The target is the protein component of bacterial ribonuclease P, the enzyme that trims the 5′ ends of precursor tRNAs.

Target sequence: MPLPATNRLPLRKERDRLTREGKPFHTHHLTLVMAPTTSSIPRFSILLSKKTAKLAVDRNRIKRVTSAILAELLPSLPPADYLIIPKRSVLDTPHSDLLSDLASLLPKLK

The site spans a helix running through Leu11, Arg15, Asp16, Thr19 and Arg20, a hydrophobic patch of strands bearing Val33, Leu47, Leu83 and Ile85, and a stretch from Leu48 to Thr52 that includes Lys50 and Lys51. The binder is a nanobody of 123 residues, numbered sequentially along the chain and not by an antibody scheme.

Starting design: QVQLVESGGGLVQAGGSLRLSCAASGFTFGIFEMGWYRQAPGKEREFVAAIEVFSGSTYYADSVKGRFTISRDNAKNTVYLQMNSLKPEDTAVYYCAVDRGTGGSGYDDYDYWGQGTQVTVSS

Co-folded model of the target and the binder:
Amino acid sequence: MPLPATNRLPLRKERDRLTREGKPFHTHHLTLVMAPTTSSIPRFSILLSKKTAKLAVDRNRIKRVTSAILAELLPSLPPADYLIIPKRSVLDTPHSDLLSDLASLLPKLK
Amino acid sequence: QVQLVESGGGLVQAGGSLRLSCAASGFTFGIFEMGWYRQAPGKEREFVAAIEVFSGSTYYADSVKGRFTISRDNAKNTVYLQMNSLKPEDTAVYYCAVDRGTGGSGYDDYDYWGQGTQVTVSS
């Protein structure tokens, strides 16, 4: 399921603040950068380089899968701005493992 | 404004080594990726190496894998390119580049380029 538009982080406008205020957290399959927000809900953007996956179809699939696991965890995410940087390994990892991988960060995101 | 200042270029014998540096200064905005490109006379600019700032992941052109290493200072404003086992075909102007992540959907769109530093490898 795609994430609601209200949970989308406008990266072009917010990238400079994310660099100053963001704190990175690493899992096996992704990096999550968390920054404070004035929003009452979590907002996020997915940053994906062509160097991570050469084919556009692969990049689109990584983005779709990553959005799906974020949507499942959305009720558990504190209000903040999130930048998600998935690795290529997302293409080869079962959904339940990706969900557990991202969920492993939840205790650290207070 | 962002300024990208390359240094470390020069003349070296084949088989030798050089270390390029790129210092990014004046930035008040996010840098998502820093990289090196090169251009030999009469040829198009080609990718050499890149490092993602947040994740630390590195990427290399096939022609330089195993010989070149990209790294970044923990202070996050300087990137290095260690060039070992240099060959005459590595002769080029080397440019530092910064990607602010404007591509959003997986496209790299380098926003800023340095003026370049000359590397000349003699046989």

Each candidate makes one replacement in the working design, the best so far, and is compared with it. All structures and changes in binding come from computation, not from measurement.

## Candidate 1: Y59D

Tyr59, in the binder's CDR2, lies against the target's Lys51 and hydrogen-bonds to Thr52. Y59D exchanges its ring for a short acidic side chain.

Predicted binding is reduced, and the starting design stays. The candidate has no reliably modelled pose. Although an acid beside a lysine looks attractive, it probably cannot make up for the broad surface that a ring offers the lysine's hydrocarbon stem.

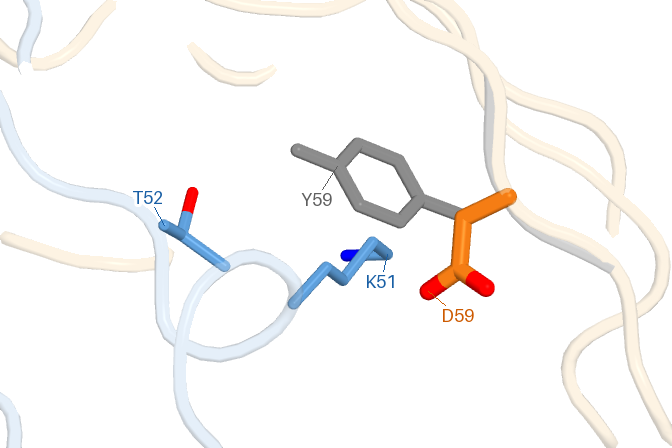
Y59D overlaid on the earlier pose near Lys51 and Thr52, with the old side chain gray, the new one orange and target residues blue. Here and below, any dashes link polar atoms that lie close in one sampled model; the discussion ignores those that don't recur across predictions.

## Candidate 2: I31P

Ile31, in CDR1, only grazes the target's Thr19. I31P substitutes proline, which restricts the backbone.

Predicted binding is essentially unchanged, and the replacement is not kept. Pro31 makes no consistent contact with the target, suggesting that this side chain contributes little to recognition.

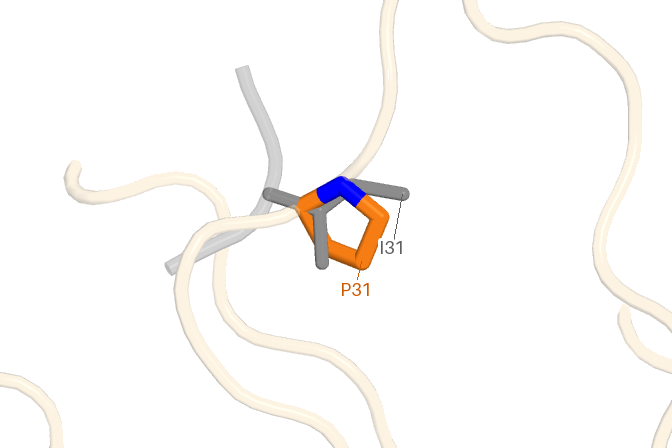
Close-up of I31P, with no target residue near enough to be drawn.

## Candidate 3: G101L

Gly101, in CDR3, makes marginal contact with the target's Arg15. G101L adds a branched hydrophobic side chain.

The predicted effect is positive, and this candidate becomes the working design. Leu101 rests against Leu11 and Arg15, while the backbone of the binder's Gly30 gains a hydrogen bond to Thr19. The leucine probably covers nonpolar surface on the helix, including the arginine's stem, that glycine left open.

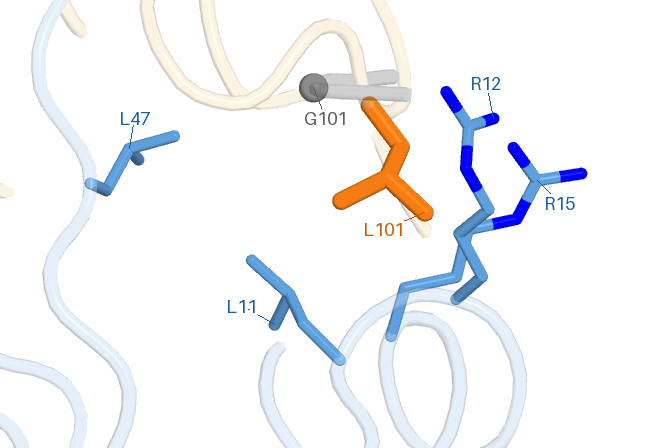
G101L with the target's Leu11, Arg12, Arg15 and Leu47.

## Candidate 4: Y59W

In the working design, Tyr59 leans on the target's Lys51. Y59W enlarges its ring to an indole.

The candidate performs about equally in silico, so tyrosine stays. Trp59 keeps the contact with Lys51 and hydrogen-bonds to that residue's backbone, but the binder's Leu101 loses touch with Leu11. The local gain and the distant loss may offset each other.

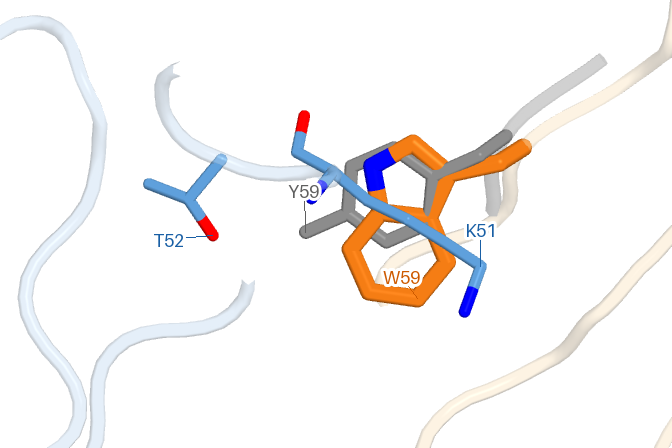
Y59W beside the target's Lys51 and Thr52.

## Candidate 5: Y59I

Y59I replaces the same tyrosine, still lying along the target's Lys51, with a hydrophobic side chain that has no ring.

Predicted binding is greatly reduced, and Tyr59 is retained. No dependable pose emerges. Hydrophobicity alone seems insufficient here: tyrosine and tryptophan both offer the lysine a flat face and can donate a hydrogen bond, whereas isoleucine does neither.

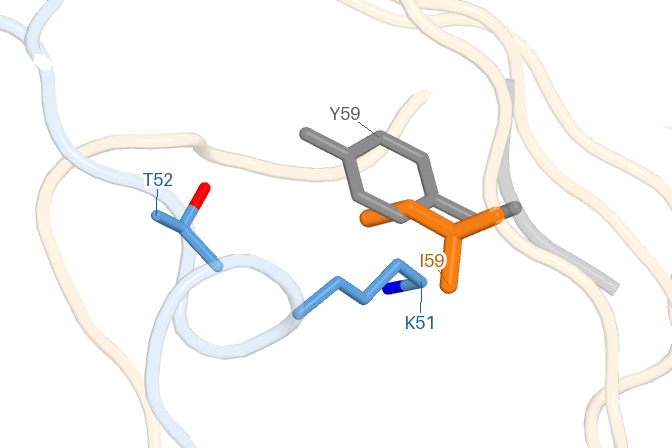
Y59I beside the target's Lys51 and Thr52.

## Candidate 6: F54I

Phe54, in CDR2, nestles among the target's Thr19, Pro24 and Val33. F54I makes it smaller and aliphatic.

This replacement is predicted to weaken binding and is dropped. The placement of the binder becomes uncertain. A plausible reading is that the phenyl ring bridges helix and strands in a way the shorter isoleucine cannot.

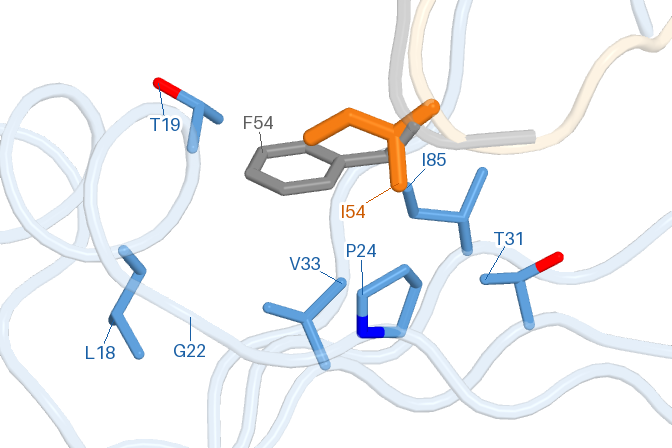
F54I among target residues including Thr19, Pro24, Val33 and Ile85.

## Candidate 7: G103F

Gly103, in CDR3, just brushes the target's Leu47. G103F introduces a large aromatic side chain.

The candidate underperforms in silico, so glycine remains. With no trustworthy pose, the cause is open. The ring may lack room, or the loop may need a backbone conformation that glycine adopts most easily.

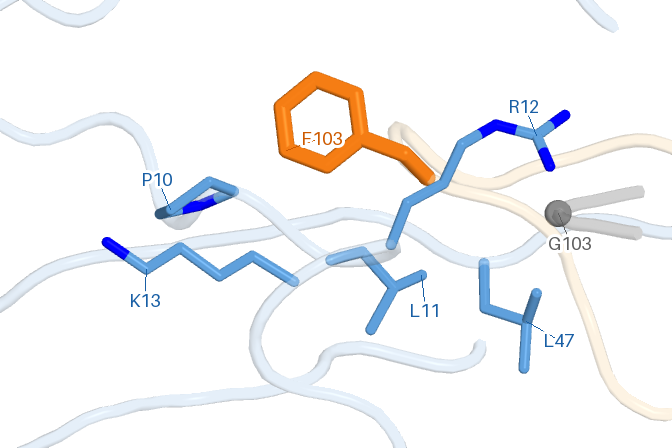
G103F overlaid on the earlier pose, with the target's Pro10, Leu11, Arg12, Lys13 and Leu47.

## Candidate 8: F32W

Phe32, in CDR1, sits against the target's Arg15, Thr19 and Leu47. F32W keeps an aromatic group but widens it.

The result is expected to be a weaker binder and is set aside. Its position on the target is poorly defined. Phenylalanine may already fill the space between helix and strand, leaving too little for an indole.

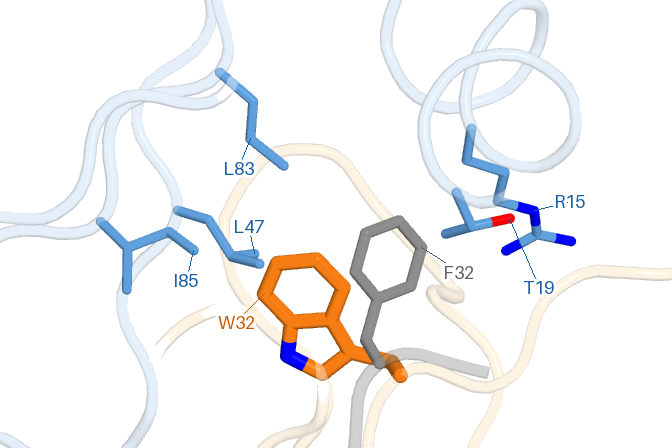
F32W with the target's Arg15, Thr19, Leu47, Leu83 and Ile85.

## Candidate 9: G30H

Gly30, in CDR1, hydrogen-bonds through its backbone to the target's Thr19. G30H gives it an imidazole side chain.

The predicted effect is strongly negative, and Gly30 stays. No convincing complex is obtained. A backbone hydrogen bond requires close approach, and the added side chain could either obstruct the helix or reshape the loop.

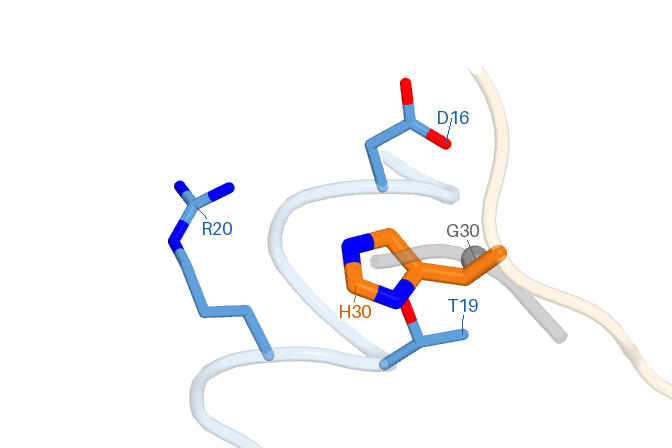
G30H near the target's Asp16, Thr19 and Arg20.

## Candidate 10: G104H

Gly104, in CDR3, has only a glancing contact with the target's Leu47. G104H places a histidine there.

Predicted binding is about the same, and the working design stands. His104 merely skims the target's Lys63. Elsewhere, the binder's Gly30 trades its backbone hydrogen bond to Thr19 for bonds to Arg15 and Asp16, and Phe32 reaches Leu11. The binder's Arg100 loses its salt bridge to Asp16 but escapes the like charge of Arg15. These shifts appear to balance.

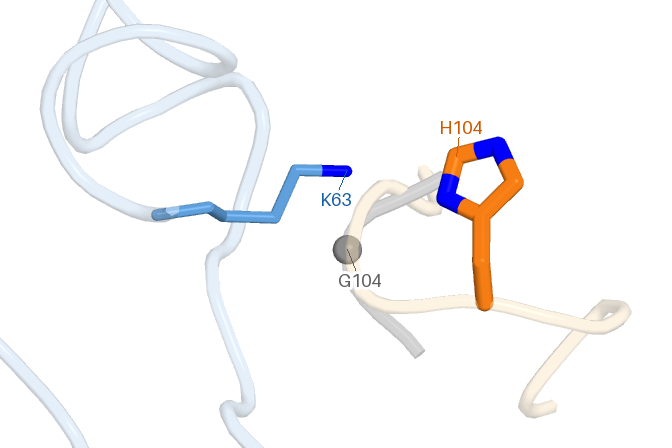
G104H and the target's Lys63, with the earlier binder overlaid on the new pose.

## Candidate 11: F29Y

Phe29, in CDR1, lies across the target's Asp16, Thr19 and Arg20. F29Y adds a hydroxyl group to the ring.

Predicted binding is improved, and Tyr29 joins Leu101 in the working design. The tyrosine touches the same residues, while the binder's Phe32 gains contact with Leu11. A more polar ring may suit this charged face of the helix, but no new hydrogen bond appears, so the contacts explain the gain only in part.

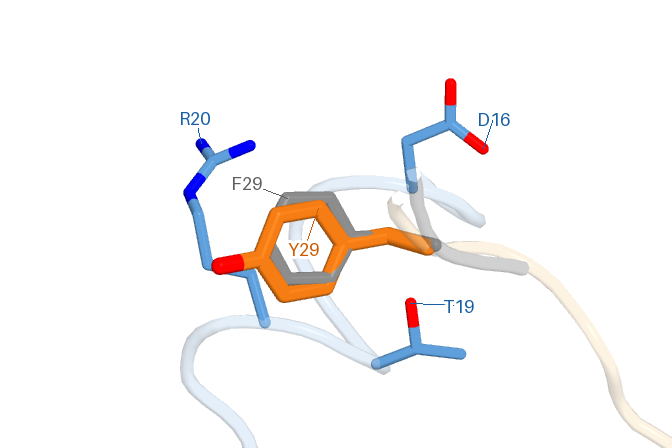
F29Y against the target's Asp16, Thr19 and Arg20.

## Candidate 12: S55L

Serine 55, in CDR2, lightly touches the target's His26, Thr31 and Ile85. S55L makes it larger and hydrophobic.

The replacement is predicted to weaken binding sharply and is discarded. The pose cannot be assigned with confidence. Light contact with several neighbours may signal a tight space that admits serine but not leucine.

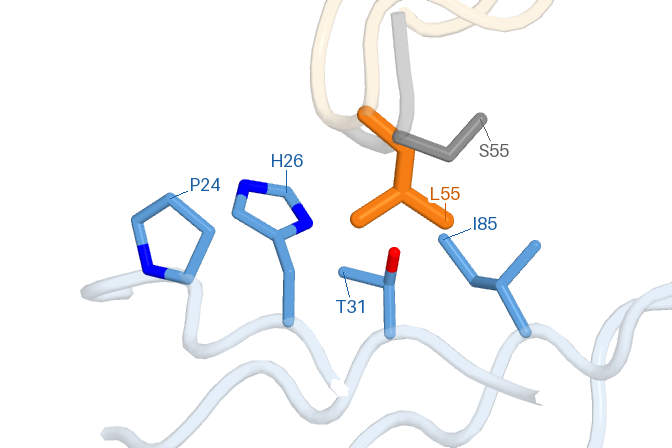
S55L overlaid on the earlier pose, with the target's Pro24, His26, Thr31 and Ile85.

## Candidate 13: E52D

The binder's Glu52, in CDR2, makes faint contacts with the target's Ser49, Thr52 and Ile85. E52D preserves the charge and removes one methylene group.

This candidate is expected to be a much weaker binder, so glutamate is kept. It yields no reliable pose. Such faint contacts do not explain so large a loss, though reach may matter, since Glu52 hydrogen-bonds to the target's Thr52 in the starting design.

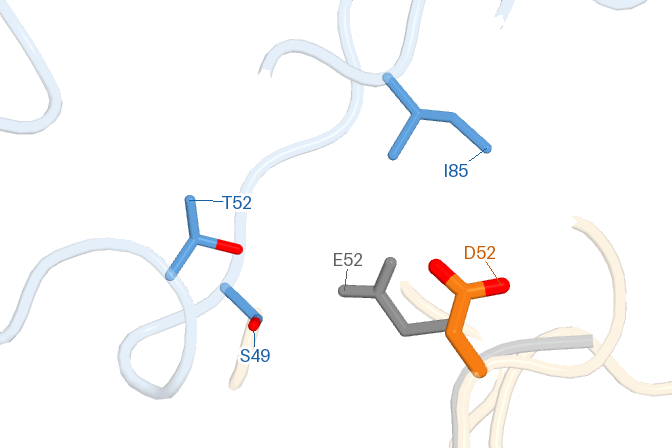
E52D near the target's Ser49, Thr52 and Ile85.

## Candidate 14: Y29H

Tyr29 covers the target's Asp16, Thr19 and Arg20. Y29H substitutes a smaller polar ring.

The predicted effect is neutral, and tyrosine remains. His29 holds on to Asp16 and Arg20 but not Thr19. Meanwhile the binder's Thr102 meets Arg15, and its Asp108 hydrogen-bonds to Ser49. The tie is consistent with this part of the helix accepting either polar ring.

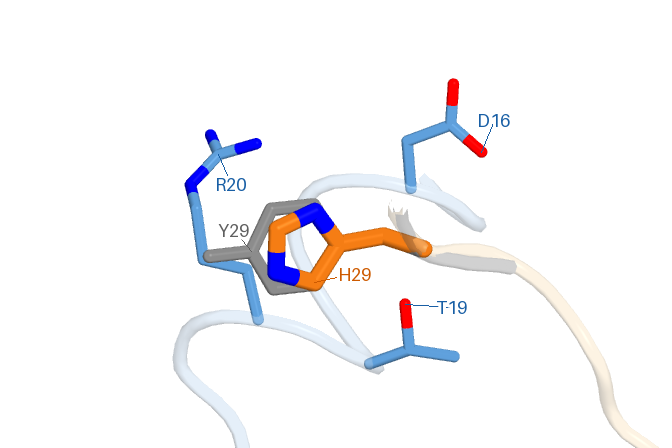
Y29H against the target's Asp16, Thr19 and Arg20.

## Candidate 15: Y59W

Y59W is now made in a design that carries Tyr29. Here Tyr59 rests on the target's Lys51 and hydrogen-bonds to Thr52.

The candidate outperforms the working design in silico and takes its place. Trp59 spans Ser49 and Lys51 and hydrogen-bonds to the Lys51 backbone. In CDR3, Tyr107 gains contact with Leu48, and Asp108 settles against Ser49 with a hydrogen bond.

The broader ring probably helps seat the binder along this stretch, and this time no contact is lost elsewhere. Only Tyr29 distinguishes this candidate from candidate 4, so the value of a replacement may depend on distant positions.

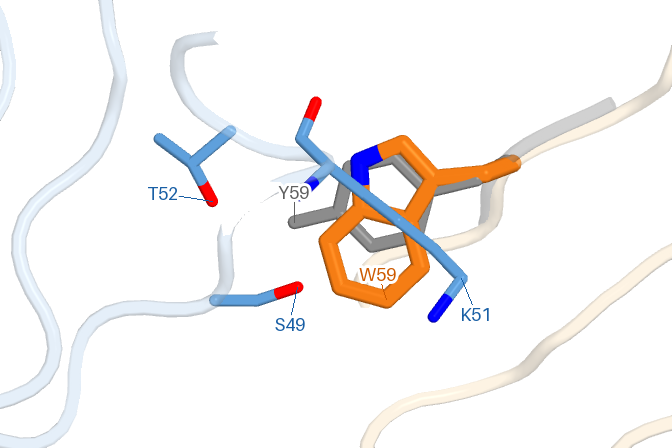
Y59W with the target's Ser49, Lys51 and Thr52.

## Candidate 16: R100N

Arg100, in CDR3, forms a salt bridge with the target's Asp16. It also lies against Arg15 and makes a backbone hydrogen bond to it, despite their like charges. R100N makes the side chain short and neutral.

The predicted effect is negative, and arginine stays. Asn100 scarcely reaches Arg15, and the salt bridge is gone. The binder's Tyr29 loses Thr19 and Arg20, Gly30 shifts its hydrogen bond from Thr19 to Arg15, and Glu33 gains one to Ser49. Relief of repulsion apparently does not repay the lost contacts along the helix.

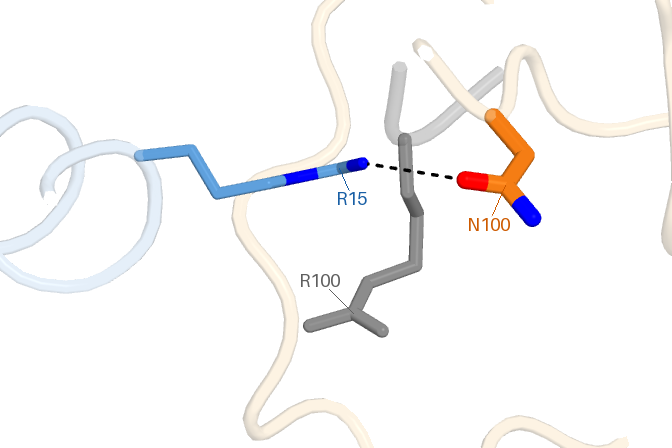
R100N and the target's Arg15, with the earlier binder overlaid on the new pose.

## Candidate 17: E52I

The binder's Glu52 now sits at the fringe of the target's Leu47 and Ile85. E52I gives it a hydrophobic side chain like theirs.

Predicted binding is severely reduced, and Glu52 is retained. No well-defined pose results. Taken with E52D, this suggests a need for both the length and the polar tip of glutamate, although its sparse contacts do not show why.

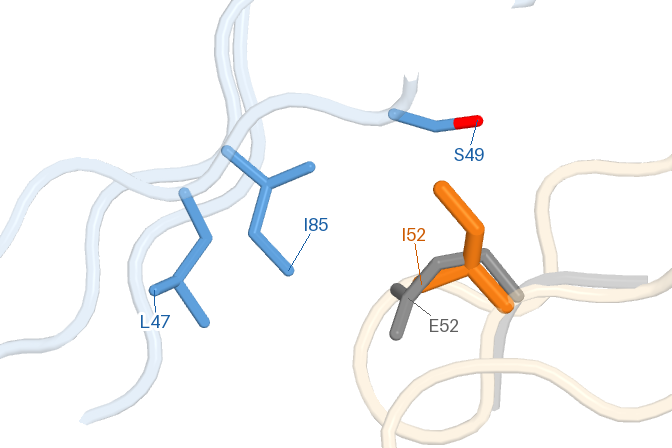
E52I near the target's Leu47, Ser49 and Ile85.

## Candidate 18: Y107R

Tyr107, in CDR3, lies along the target's Leu47, Leu48 and Ser49. Y107R exchanges the ring for a flexible, positively charged side chain.

The candidate is expected to be a weaker binder and is not adopted. Arg107 finds no lasting partner. The binder's Phe32 leaves Leu11, Arg15 and Thr19 for Leu48 and Ser49, and Glu33 gains a hydrogen bond to Ser49. A cation probably fits poorly on nonpolar surface flanked by basic residues.

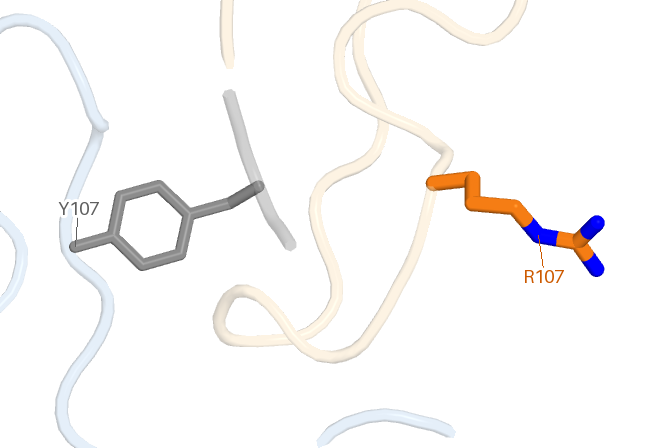
Y107R with the earlier binder overlaid on the new pose and no target residue near enough to be drawn.

## Candidate 19: Y107L

Y107L replaces the same tyrosine, which covers the target's Leu47, Leu48 and Ser49, with an aliphatic side chain.

Predicted binding is effectively unchanged, so Tyr107 stays. Leu107 maintains contact with Leu47 and Ser49, though not Leu48. The position seems to need nonpolar bulk more than it needs a ring.

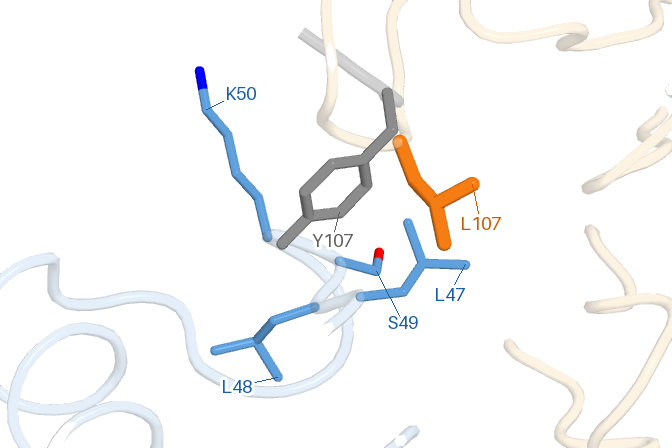
Y107L with the target's Leu47, Leu48, Ser49 and Lys50.

## The resulting design

The best design overall is candidate 15, which combines G101L, F29Y and Y59W. It far outperforms the starting design in silico, and its interface is modelled with confidence.

Final design: QVQLVESGGGLVQAGGSLRLSCAASGFTYGIFEMGWYRQAPGKEREFVAAIEVFSGSTWYADSVKGRFTISRDNAKNTVYLQMNSLKPEDTAVYYCAVDRLTGGSGYDDYDYWGQGTQVTVSS

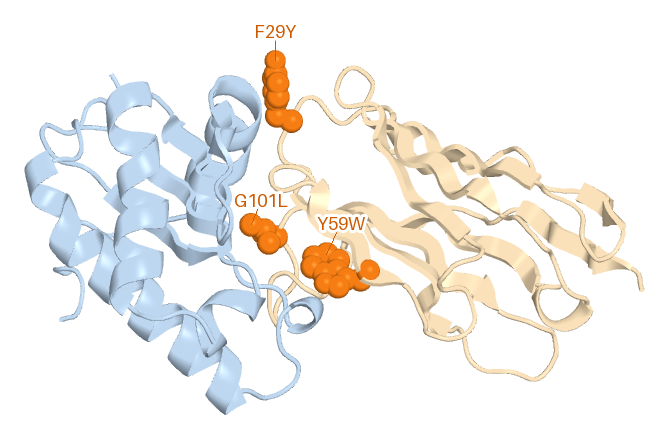
The final complex, with the target pale blue, the binder pale orange and the side chains that differ from the start as orange spheres.

## What the target asks of a binder

Along the target's helix, the predictions favor a polar ring at binder position 29, tyrosine or histidine, over Asp16 and Arg20. They also favor Gly30 for close approach to Thr19, Arg100 for pairing with Asp16, and Leu101 for covering Leu11.

Between helix and strands, they favor phenylalanine at both 32 and 54. The binder's Phe32 reaches from Leu11 and Arg15 to Leu47 and Leu83, while Phe54 links Thr19 to Val33, Leu83 and Ile85. Nearby, position 107 accepts tyrosine or leucine against Leu47.

Around the target's Lys51, they favor an aromatic residue at 59, with tryptophan ahead once Tyr29 is present. The binder's Glu33 and Asp108 form salt bridges to this lysine, and Phe47 and Ala50 flank it, though none of these is varied here.

The predictions argue against adding bulk at 30, 32, 55 and 103, removing the rings at 54 and 59, exchanging Arg100 for a short neutral residue, and placing a positive charge at 107. They also favor leaving the binder's Glu52 alone: a residue that hardly touches the target is not necessarily free to change.